The target was a bacterial protein of the GrpB family, and the binder was a minibinder of 80 residues. Every structure and every effect on binding described here came from computation, and none was measured.

The target sequence: MKILKYEKIKARFLPWSEVYLSVAQTLIAFIRTPALDVIHIGSTSAKIGGKGIIDLSVLYEDGDLDLAVGHLKALGFQDQISAKPFPPERPRKDGTIFYEGEKYFVHVHVIKKECEEHQKQMLYKEYMLANPHARKAYEQTKQSILANGITEQEAYGALKSPFVKSILNQTTLREG

The starting binder sequence: MSKEDKFLLESFFSLITYDEEKDRFIYQEESDDEYVILNKDGVIENAAIMMNIDESKVKLFKKDGDYYVYILGEEFKLKR

Modelled complex:
């Protein structure tokens, strides 16, 4: 397995697919070590449609944060590129893989085993797997948000200015 | 409200940020690289959809510079 460069994904809704479980299992086998437990989390683990990103957590024991981060970097996962990155004690590493000819985007969270975040991840997954009505309500809410954002998306699309602003800022900051 | 409903609402509201500079709300799942801009009605309507209740039972209000959602007898603070 080869971890490829991560690329940002546009807002979208894809129905849930069983293949997400297979992709996650392959990634877990690739990442885990005797010292590092790895679990499948998030919407793809909970039969909930969405962006189709494979979210994993690497669970480290006390003192092993740097070991976990170093392991992921050695495998090819990259640092998160974000204006609002995850905290240093629970960073996210990103990557892309091909699985059976299809591209999958992967977020790997590095968290301390049995911390509050780990407990929340497990509670979310267990609750959603046990509650089909809750899954449908959450999917329906996601789809409604994308539909309600059509007017905001038009303003957002017309304001492709974040990229243009970035270019203009670079030009303005250029000292002649 | 049940513990389950409270957990679901907390999870949902954790994905919404109030953008003070532009006076708007940003919905972004933790894994998303893009976001959806919501107005006040969008926040209210989607909270109501999540709980399968009438939107008139959801209140969005500002207190000391922060926005809060009152729903099913509980108050939830939105992050900035």
């Amino acid at each position: 397995m080869k971890i490829l460069k991560y690329e940002k994904i546009k807002a979208r809704f894809l129905p849930w697919s069983e293949v997400y479980l297979s992709v996650a299992q392959t990634l877990i086998a690739f990442i885990r070590t005797p010292a590092l437990d790895v679990i499948h989390i998030g919407s793809t683990s909970a039969k909930i449609g969405g962006k189709g990103i494979i979210d994993l957590s690497v669970l480290y024991e006390d003192g092993d944060l740097d070991l976990a981060v170093g392991h992921l970097k050695a495998l090819g996962f990259q640092d998160q590129i974000s204006a609002k990155p995850f905290p240093p004690e629970r960073p996210r590493k990103d990557g892309t893989i091909f699985y059976e000819g299809e591209k999958y985007f992967v977020h790997v969270h590095v968290i301390k085993k049995e911390c509050e975040e780990h407990q929340k991840q497990m509670l979310y997954k267990e609750y959603m797997l046990a509650n089909p009505h809750a899954r449908k309500a959450y999917e329906q809410t996601k789809q409604s948000i994308l539909a309600n954002g059509i007017t905001e998306q038009e303003a957002y699309g017309a304001l492709k200015s974040p990229f243009v602003k970035s270019i203009l800022n670079q030009t303005t900051l250029r000292e002649g | 409200m049940s513990k389950e409903d409270k957990f679901l609402l907390e999870s949902f509201f954790s994905l919404i940020t109030y953008d003070e500079e532009k006076d708007r709300f940003i919905y972004q799942e933790e894994s998303d690289d893009e976001y959806v801009i919501l107005n006040k009605d969008g926040v209210i309507e989607n909270a109501a959809i999540m709980m399968n209740i009438d939107e008139s039972k959801v209140k969005l209000f500002k207190k000391d510079g922060d926005y809060y959602v009152y729903i099913l007898g509980e108050e939830f603070k939105l992050k900035r």

The site combined a helical surface, including the target's L123, Y124, Y127, Y138, T141, K142 and I145, with a more polar region of loops and strands around its K8, K51 and R92. In the starting model, the binder's first helix (E4, F7, F12) and second helix (N46, I49, M50) lay against the helical surface, as did its strand residues Y27 and V36. An acidic binder loop, running from E29 to E34, reached toward the polar region. Each trial was made on the best design so far, called the baseline, and was compared with it.

Trial 1 introduced S11F into the binder's first helix, and the variant was predicted to bind far better. The small, polar serine had made no lasting contact with the target. Phenylalanine reached the target's Y124, M128 and Y138, two aromatic rings and a flexible nonpolar side chain that make natural partners for a phenyl ring. The binder also settled into a new position, with its L15 against the target's Y138 and its Y27 and E29 hydrogen bonded to that same tyrosine. The gain probably came from covering an unused hydrophobic patch, helped by these secondary contacts. S11F entered the baseline.

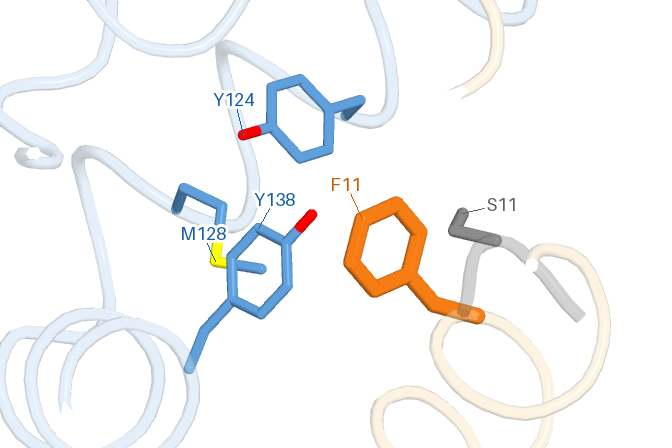
S11F is shown beside the target's Y124, M128 and Y138, with the old side chain in gray, the new one in orange and target residues in blue. These views use one predicted model apiece and draw its polar contacts as dashes; the text counts only contacts that most of the models share.

Trial 2, S31A in the acidic loop, was predicted to be damaging. The serine had formed a hydrogen bond to the target's D55, and its backbone had bonded to the target's R92 and H107. Alanine, which lacks the hydroxyl, only grazed the target's F86 and R92, and the binder moved. Even the backbone bonds disappeared, suggesting that the hydroxyl had held this stretch of loop in place. New polar contacts from the binder's D33 evidently did not compensate, and S31 was retained.

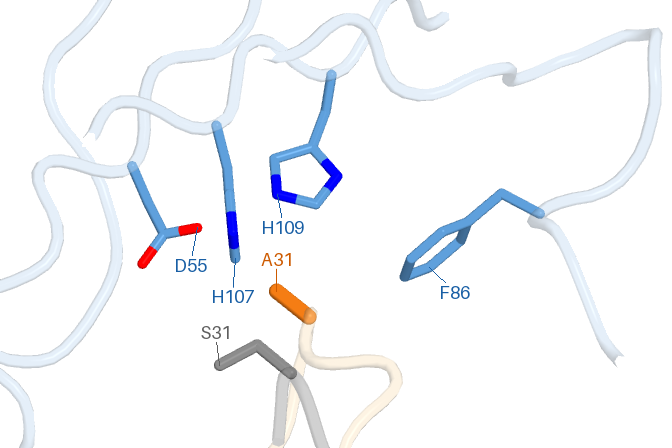
S31A is shown with the target's D55, F86, H107 and H109.

Trial 3 tested F11N, which was predicted to bind far worse. The phenylalanine had rested on the target's Y124, M128 and Y138, whereas the asparagine variant could not be placed reliably on the target, so its contacts were unknown. A short, polar amide is a poor match for such a patch. Together with the original serine, this suggested that position 11 needed a large nonpolar side chain, and F11 stayed.

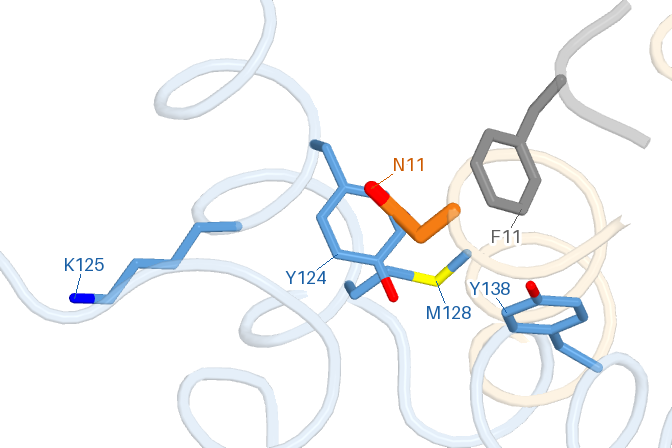
F11N, laid onto the earlier design's pose, is shown with the target's Y124, K125, M128 and Y138.

In trial 4, E4D near the start of the first helix was predicted to be tolerated, with essentially no change. Glutamate had leaned on the target's Y127 and bonded to it through the binder's backbone. The shorter aspartate gave up the packing but preserved the hydrogen bond, which did not require a particular side chain. The lost contact apparently mattered little, and the baseline kept E4.

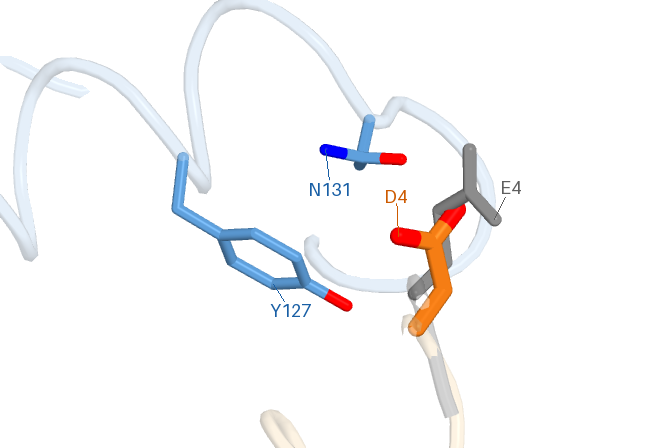
E4D is shown near the target's Y127 and N131.

Trial 5 combined Y27F in the second strand with E29N in the following loop, and the pair was predicted to be severely damaging. The binder's Y27 had touched the target's I145 and hydrogen bonded to its Y138. The binder's E29 had also bonded to Y138 and formed a salt bridge with the target's K142. The substitutions removed a hydroxyl and a negative charge at once, and no dependable arrangement of the complex emerged. This trial alone could not apportion the damage, and neither substitution was kept.

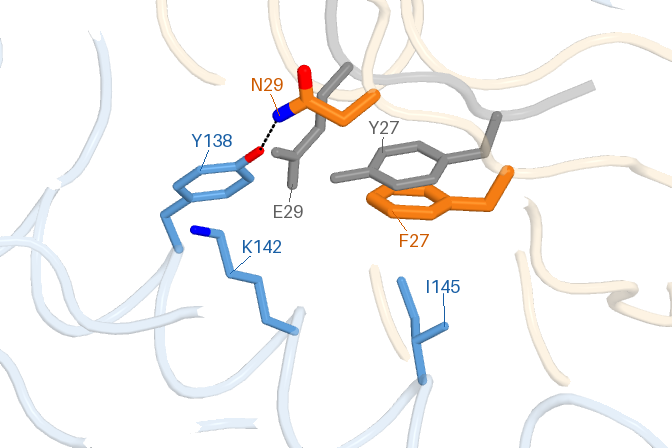
Y27F and E29N are shown with the target's Y138, K142 and I145.

Trial 6 placed M50W in the second helix, giving a variant predicted to bind far worse. Methionine had lain against the target's Y138 and T141, and tryptophan extended that reach to M128 and A137. Elsewhere, however, the binder's F12 lost touch with the target's I145, and its Y27 lost the hydrogen bond to the target's Y138. The rigid double ring was probably too bulky and disturbed its neighbors. Touching more of the target did not amount to fitting it better, and M50 remained.

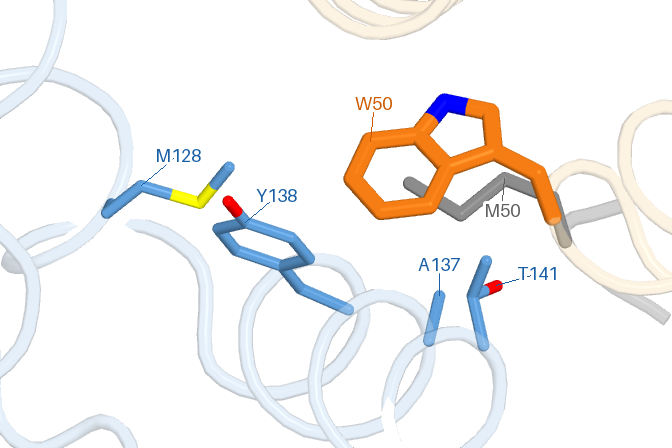
M50W is shown with the target's M128, A137, Y138 and T141.

Trial 7 paired L8A in the first helix with D32E in the acidic loop, and the predicted effect was strongly damaging. Leucine had spanned the target's Y127 and A134, while alanine reached only Y127. At position 32, glutamate kept the salt bridge to the target's K51 but no longer nestled against it, and the longer side chain brought its charge close to the target's D55. Reduced hydrophobic coverage and repulsion between acids were both plausible causes, but they could not be separated. The baseline was unchanged.

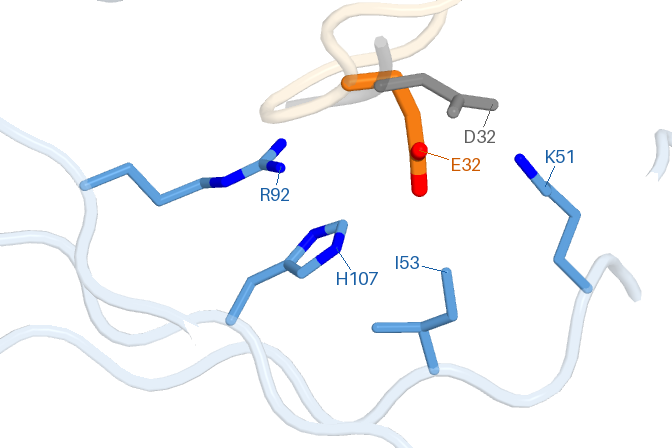
D32E is shown with the target's K51, I53, R92 and H107.

Trial 8 combined Y27F with E34D, and this design was predicted to bind better. Phenylalanine at position 27 gave up the hydrogen bond to the target's Y138 but lay against that ring, while still touching I145. In the loop, E34 had only skimmed the target's I9, K51 and Q153. The shorter D34 formed a salt bridge with K51, which the binder's D32 relinquished, and contacted the target's T151 and Q153. Either substitution might have supplied the gain, and both entered the baseline. The hydroxyl at position 27 thus appeared dispensable, turning suspicion for trial 5 toward E29N.

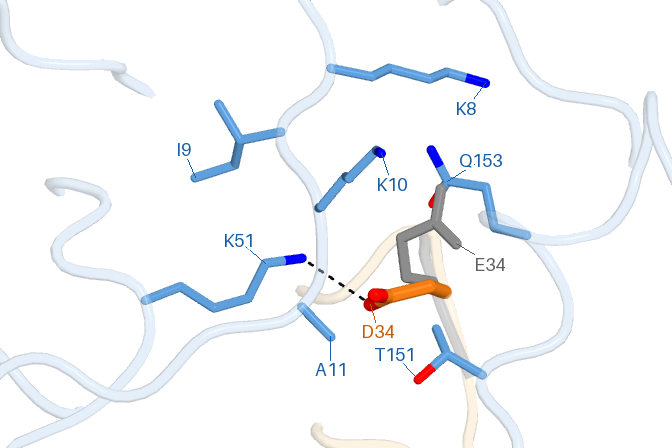
E34D is shown among target residues including I9, K51, T151 and Q153.

In trial 9, F12V in the first helix and K40R in the second were together predicted to be very damaging. Phenylalanine had covered the target's T141 and I145, whereas the smaller valine touched Y138 instead. The binder shifted, and its L8, E29 and N46 each lost a contact with the helical surface. Neither lysine nor arginine at position 40 engaged the target consistently. The missing ring was therefore the likelier cause, although the trial did not isolate it. Both substitutions were dropped.

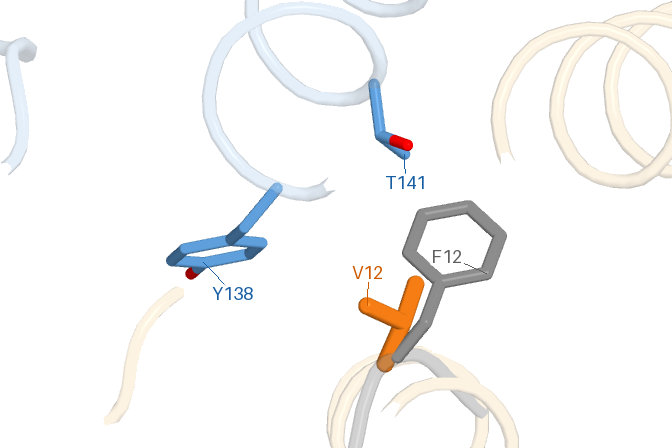
F12V is shown with the target's Y138 and T141, with the old binder laid onto the new pose.

Trial 10 changed two adjacent loop residues through D34V and Y35N, and predicted binding became far worse. Valine touched the target's K10 and T151 but could not maintain aspartate's salt bridge to K51. Asparagine preserved both contacts that tyrosine had made with the target's E152, including the bond between their backbones, and added a hydrogen bond. The lost charge pair may have mattered, as may the removal of an aromatic ring that could have supported the loop. The baseline kept D34 and Y35.

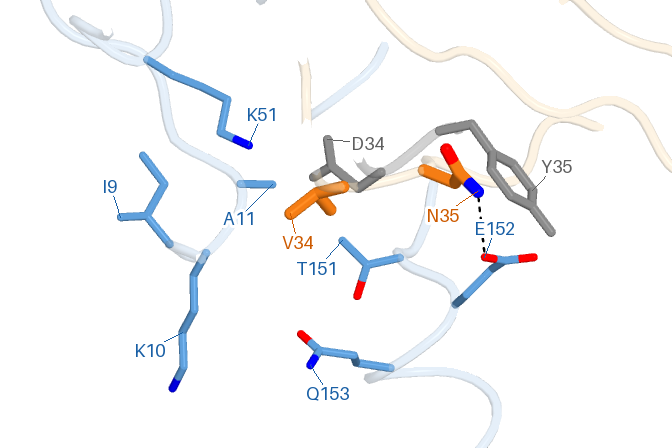
D34V and Y35N are shown with target residues including K10, K51, T151, E152 and Q153.

Trial 11, N39A in the loop before the second helix, was predicted to be neutral. Neither side chain had a persistent partner on the target, so there was little to gain or lose directly. The binder's D32 recovered its salt bridge to the target's K51 without evident benefit. The substitution was not carried forward.

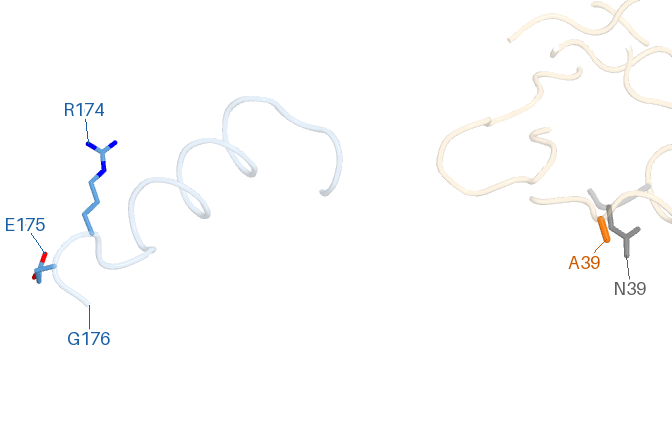
N39A is shown with the target's R174, E175 and G176.

Trial 12 made the loop substitution K22R, which was predicted to be tolerated, leaving binding about the same. The positive charge was conserved, and neither residue held a stable contact with the target in this comparison. A new contact between the binder's I37 and the target's I150 made no apparent difference, and K22 stayed.

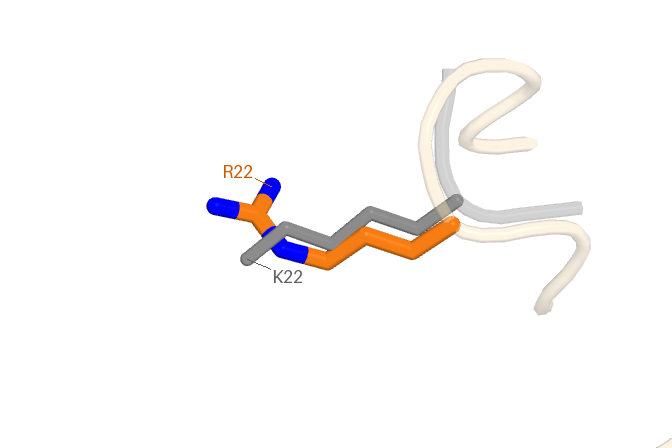
K22R is shown with no target residue close enough to be drawn.

With F27L in trial 13, the binder was predicted to bind far worse. The phenyl ring had bridged the target's Y138 and I145, but with leucine the model found no trustworthy placement for the binder. Because tyrosine and phenylalanine had both supported a complex, the position seemed to require the reach and flat face of an aromatic ring, beyond hydrophobicity alone. F27 was retained.

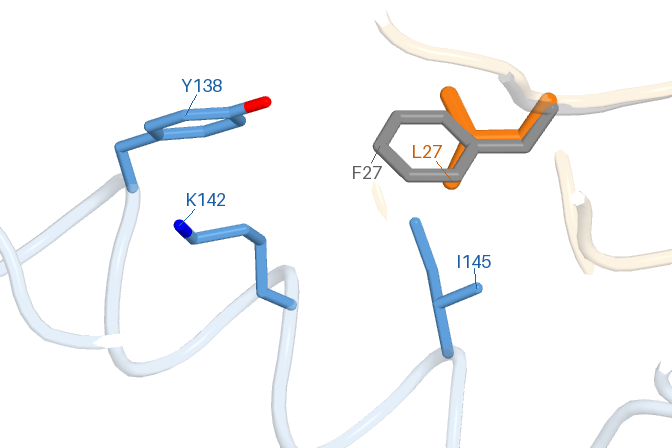
F27L, laid onto the earlier design's pose, is shown with the target's Y138, K142 and I145.

Trial 14 tested E29N by itself, and it was predicted to be highly damaging. Glutamate had rested against the target's Y138 and K142, with a hydrogen bond to the first and a salt bridge to the second. The shorter, neutral asparagine kept only the hydrogen bond. The binder moved, and new hydrogen bonds from its E30 did not rescue it. Glutamate's charge and length were probably what counted, and their loss could also account for trial 5. The baseline kept E29.

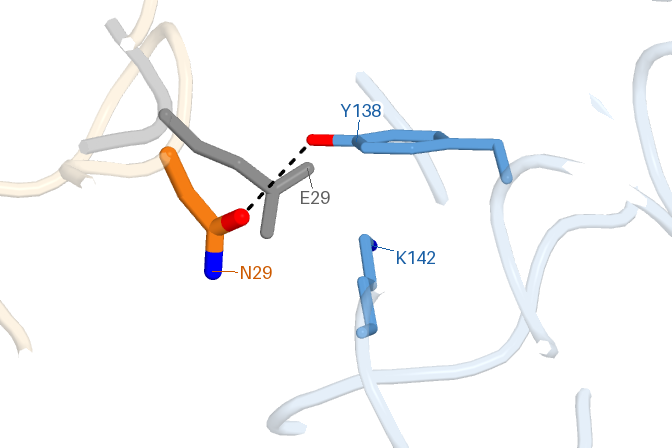
E29N is shown with the target's Y138 and K142.

Trial 15 introduced M50L, which was predicted to be advantageous. Leucine preserved methionine's contacts with the target's Y138 and T141, added A137, and formed a backbone hydrogen bond to T141. The binder's I37 also met the target's I150. Compared with tryptophan in trial 6, the compact, helix-favoring leucine seemed to fill the space without crowding its neighbors. M50L joined the baseline.

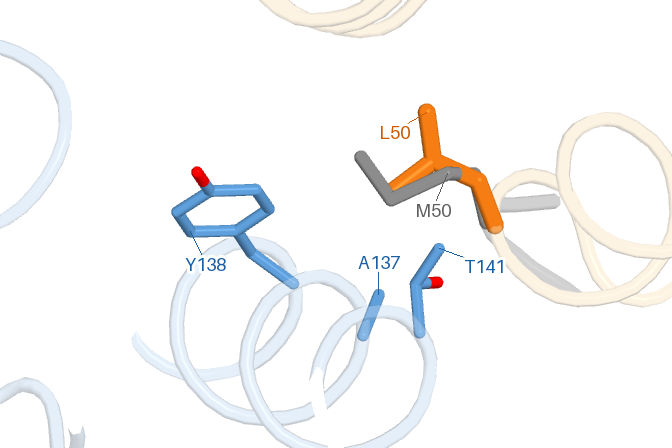
M50L is shown with the target's A137, Y138 and T141.

Trial 16 put D33F in the acidic loop, and the result was predicted to bind far worse. Aspartate had touched the target's K8, hydrogen bonded to its Y6 and formed a salt bridge with its R92. Phenylalanine touched all three, plus I81 and S82, but could make neither polar bond. The binder shifted, and its S31 lost the hydrogen bond to the target's D55. This largely polar region apparently valued matched charges and hydrogen bonds above broad contact, so D33 stayed.

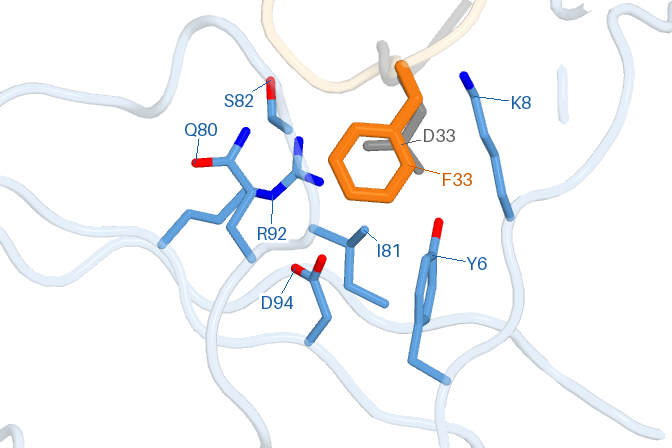
D33F is shown among target residues including Y6, K8, I81, S82 and R92.

In trial 17, F12H was predicted to be severely damaging. Phenylalanine had sat firmly on the target's T141 and I145, which the smaller, more polar histidine scarcely reached. The binder changed position, and its L15, E29 and I37 lost contacts with the target's Y138, K142 and I150, respectively. Read alongside the valine in trial 9, this suggested a need for both size and nonpolar character. F12 remained.

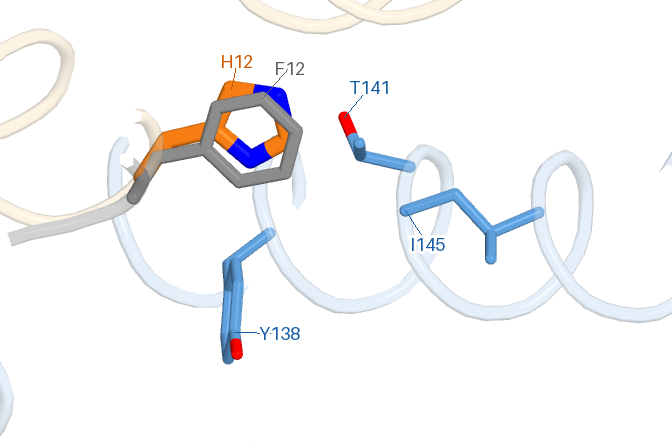
F12H is shown with the target's Y138, T141 and I145.

Trial 18 reversed a loop charge with E30K, and predicted binding was about unchanged. Glutamate had sat near the like charge of the target's E117, whereas lysine touched that residue and formed a salt bridge. Meanwhile, the binder's R24, Y35 and I37 each lost an interaction with the target's E152. These losses may have offset the gain, or the new charge pair may have been worth little. The substitution was not kept.

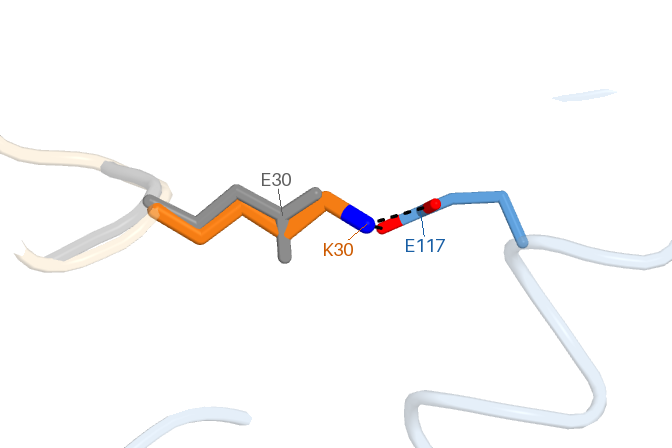
E30K is shown with the target's E117.

The best design overall was the baseline established in trial 15. It carried S11F, Y27F, E34D and M50L, had a confidently modelled interface, and was predicted to bind far better than the starting design.

Its sequence: MSKEDKFLLEFFFSLITYDEEKDRFIFQEESDDDYVILNKDGVIENAAILMNIDESKVKLFKKDGDYYVYILGEEFKLKR

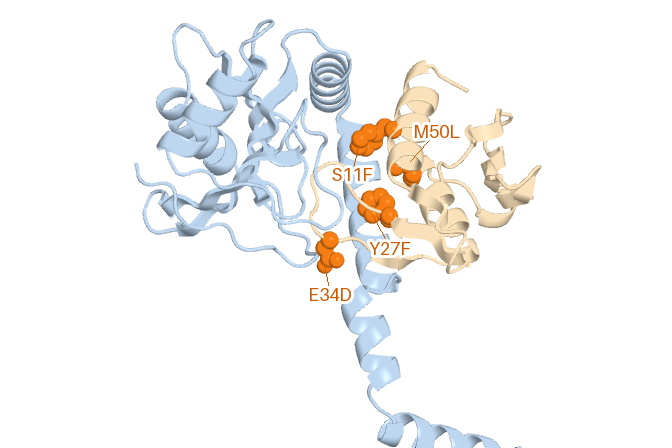
The whole final complex is shown with the target in pale blue, the binder in pale orange and the side chains that differ from the start as orange spheres.

Taken together, the predictions favored a well-fitted hydrophobic cluster on the target's helices, centered on Y138. They favored phenylalanine at binder position 11 against the target's Y124, M128 and Y138, phenylalanine at 12 against T141 and I145, and an aromatic ring at 27 beside I145. Position 50 did best with a medium-sized aliphatic side chain, leucine. The binder's F7, L8 and L15 extended this surface, although none was tested alone.

Around that cluster, the predictions favored specific polar partners: the binder's E29 for the target's K142, its S31 for D55 and the nearby H107 and H109, and its D33 for Y6 and R92. The case for D34 was weaker, since it was only ever changed alongside another residue and its salt bridge to the target's K51 was not evident in the final model. Binder positions 4, 22, 30 and 39 accepted the substitutions tried with little predicted effect. The changes to avoid, by these predictions, were smaller or more polar side chains at 11 and 12, loss of the ring at 27, excess bulk at 50, and removal of the charge or hydroxyl at 29, 31 or 33.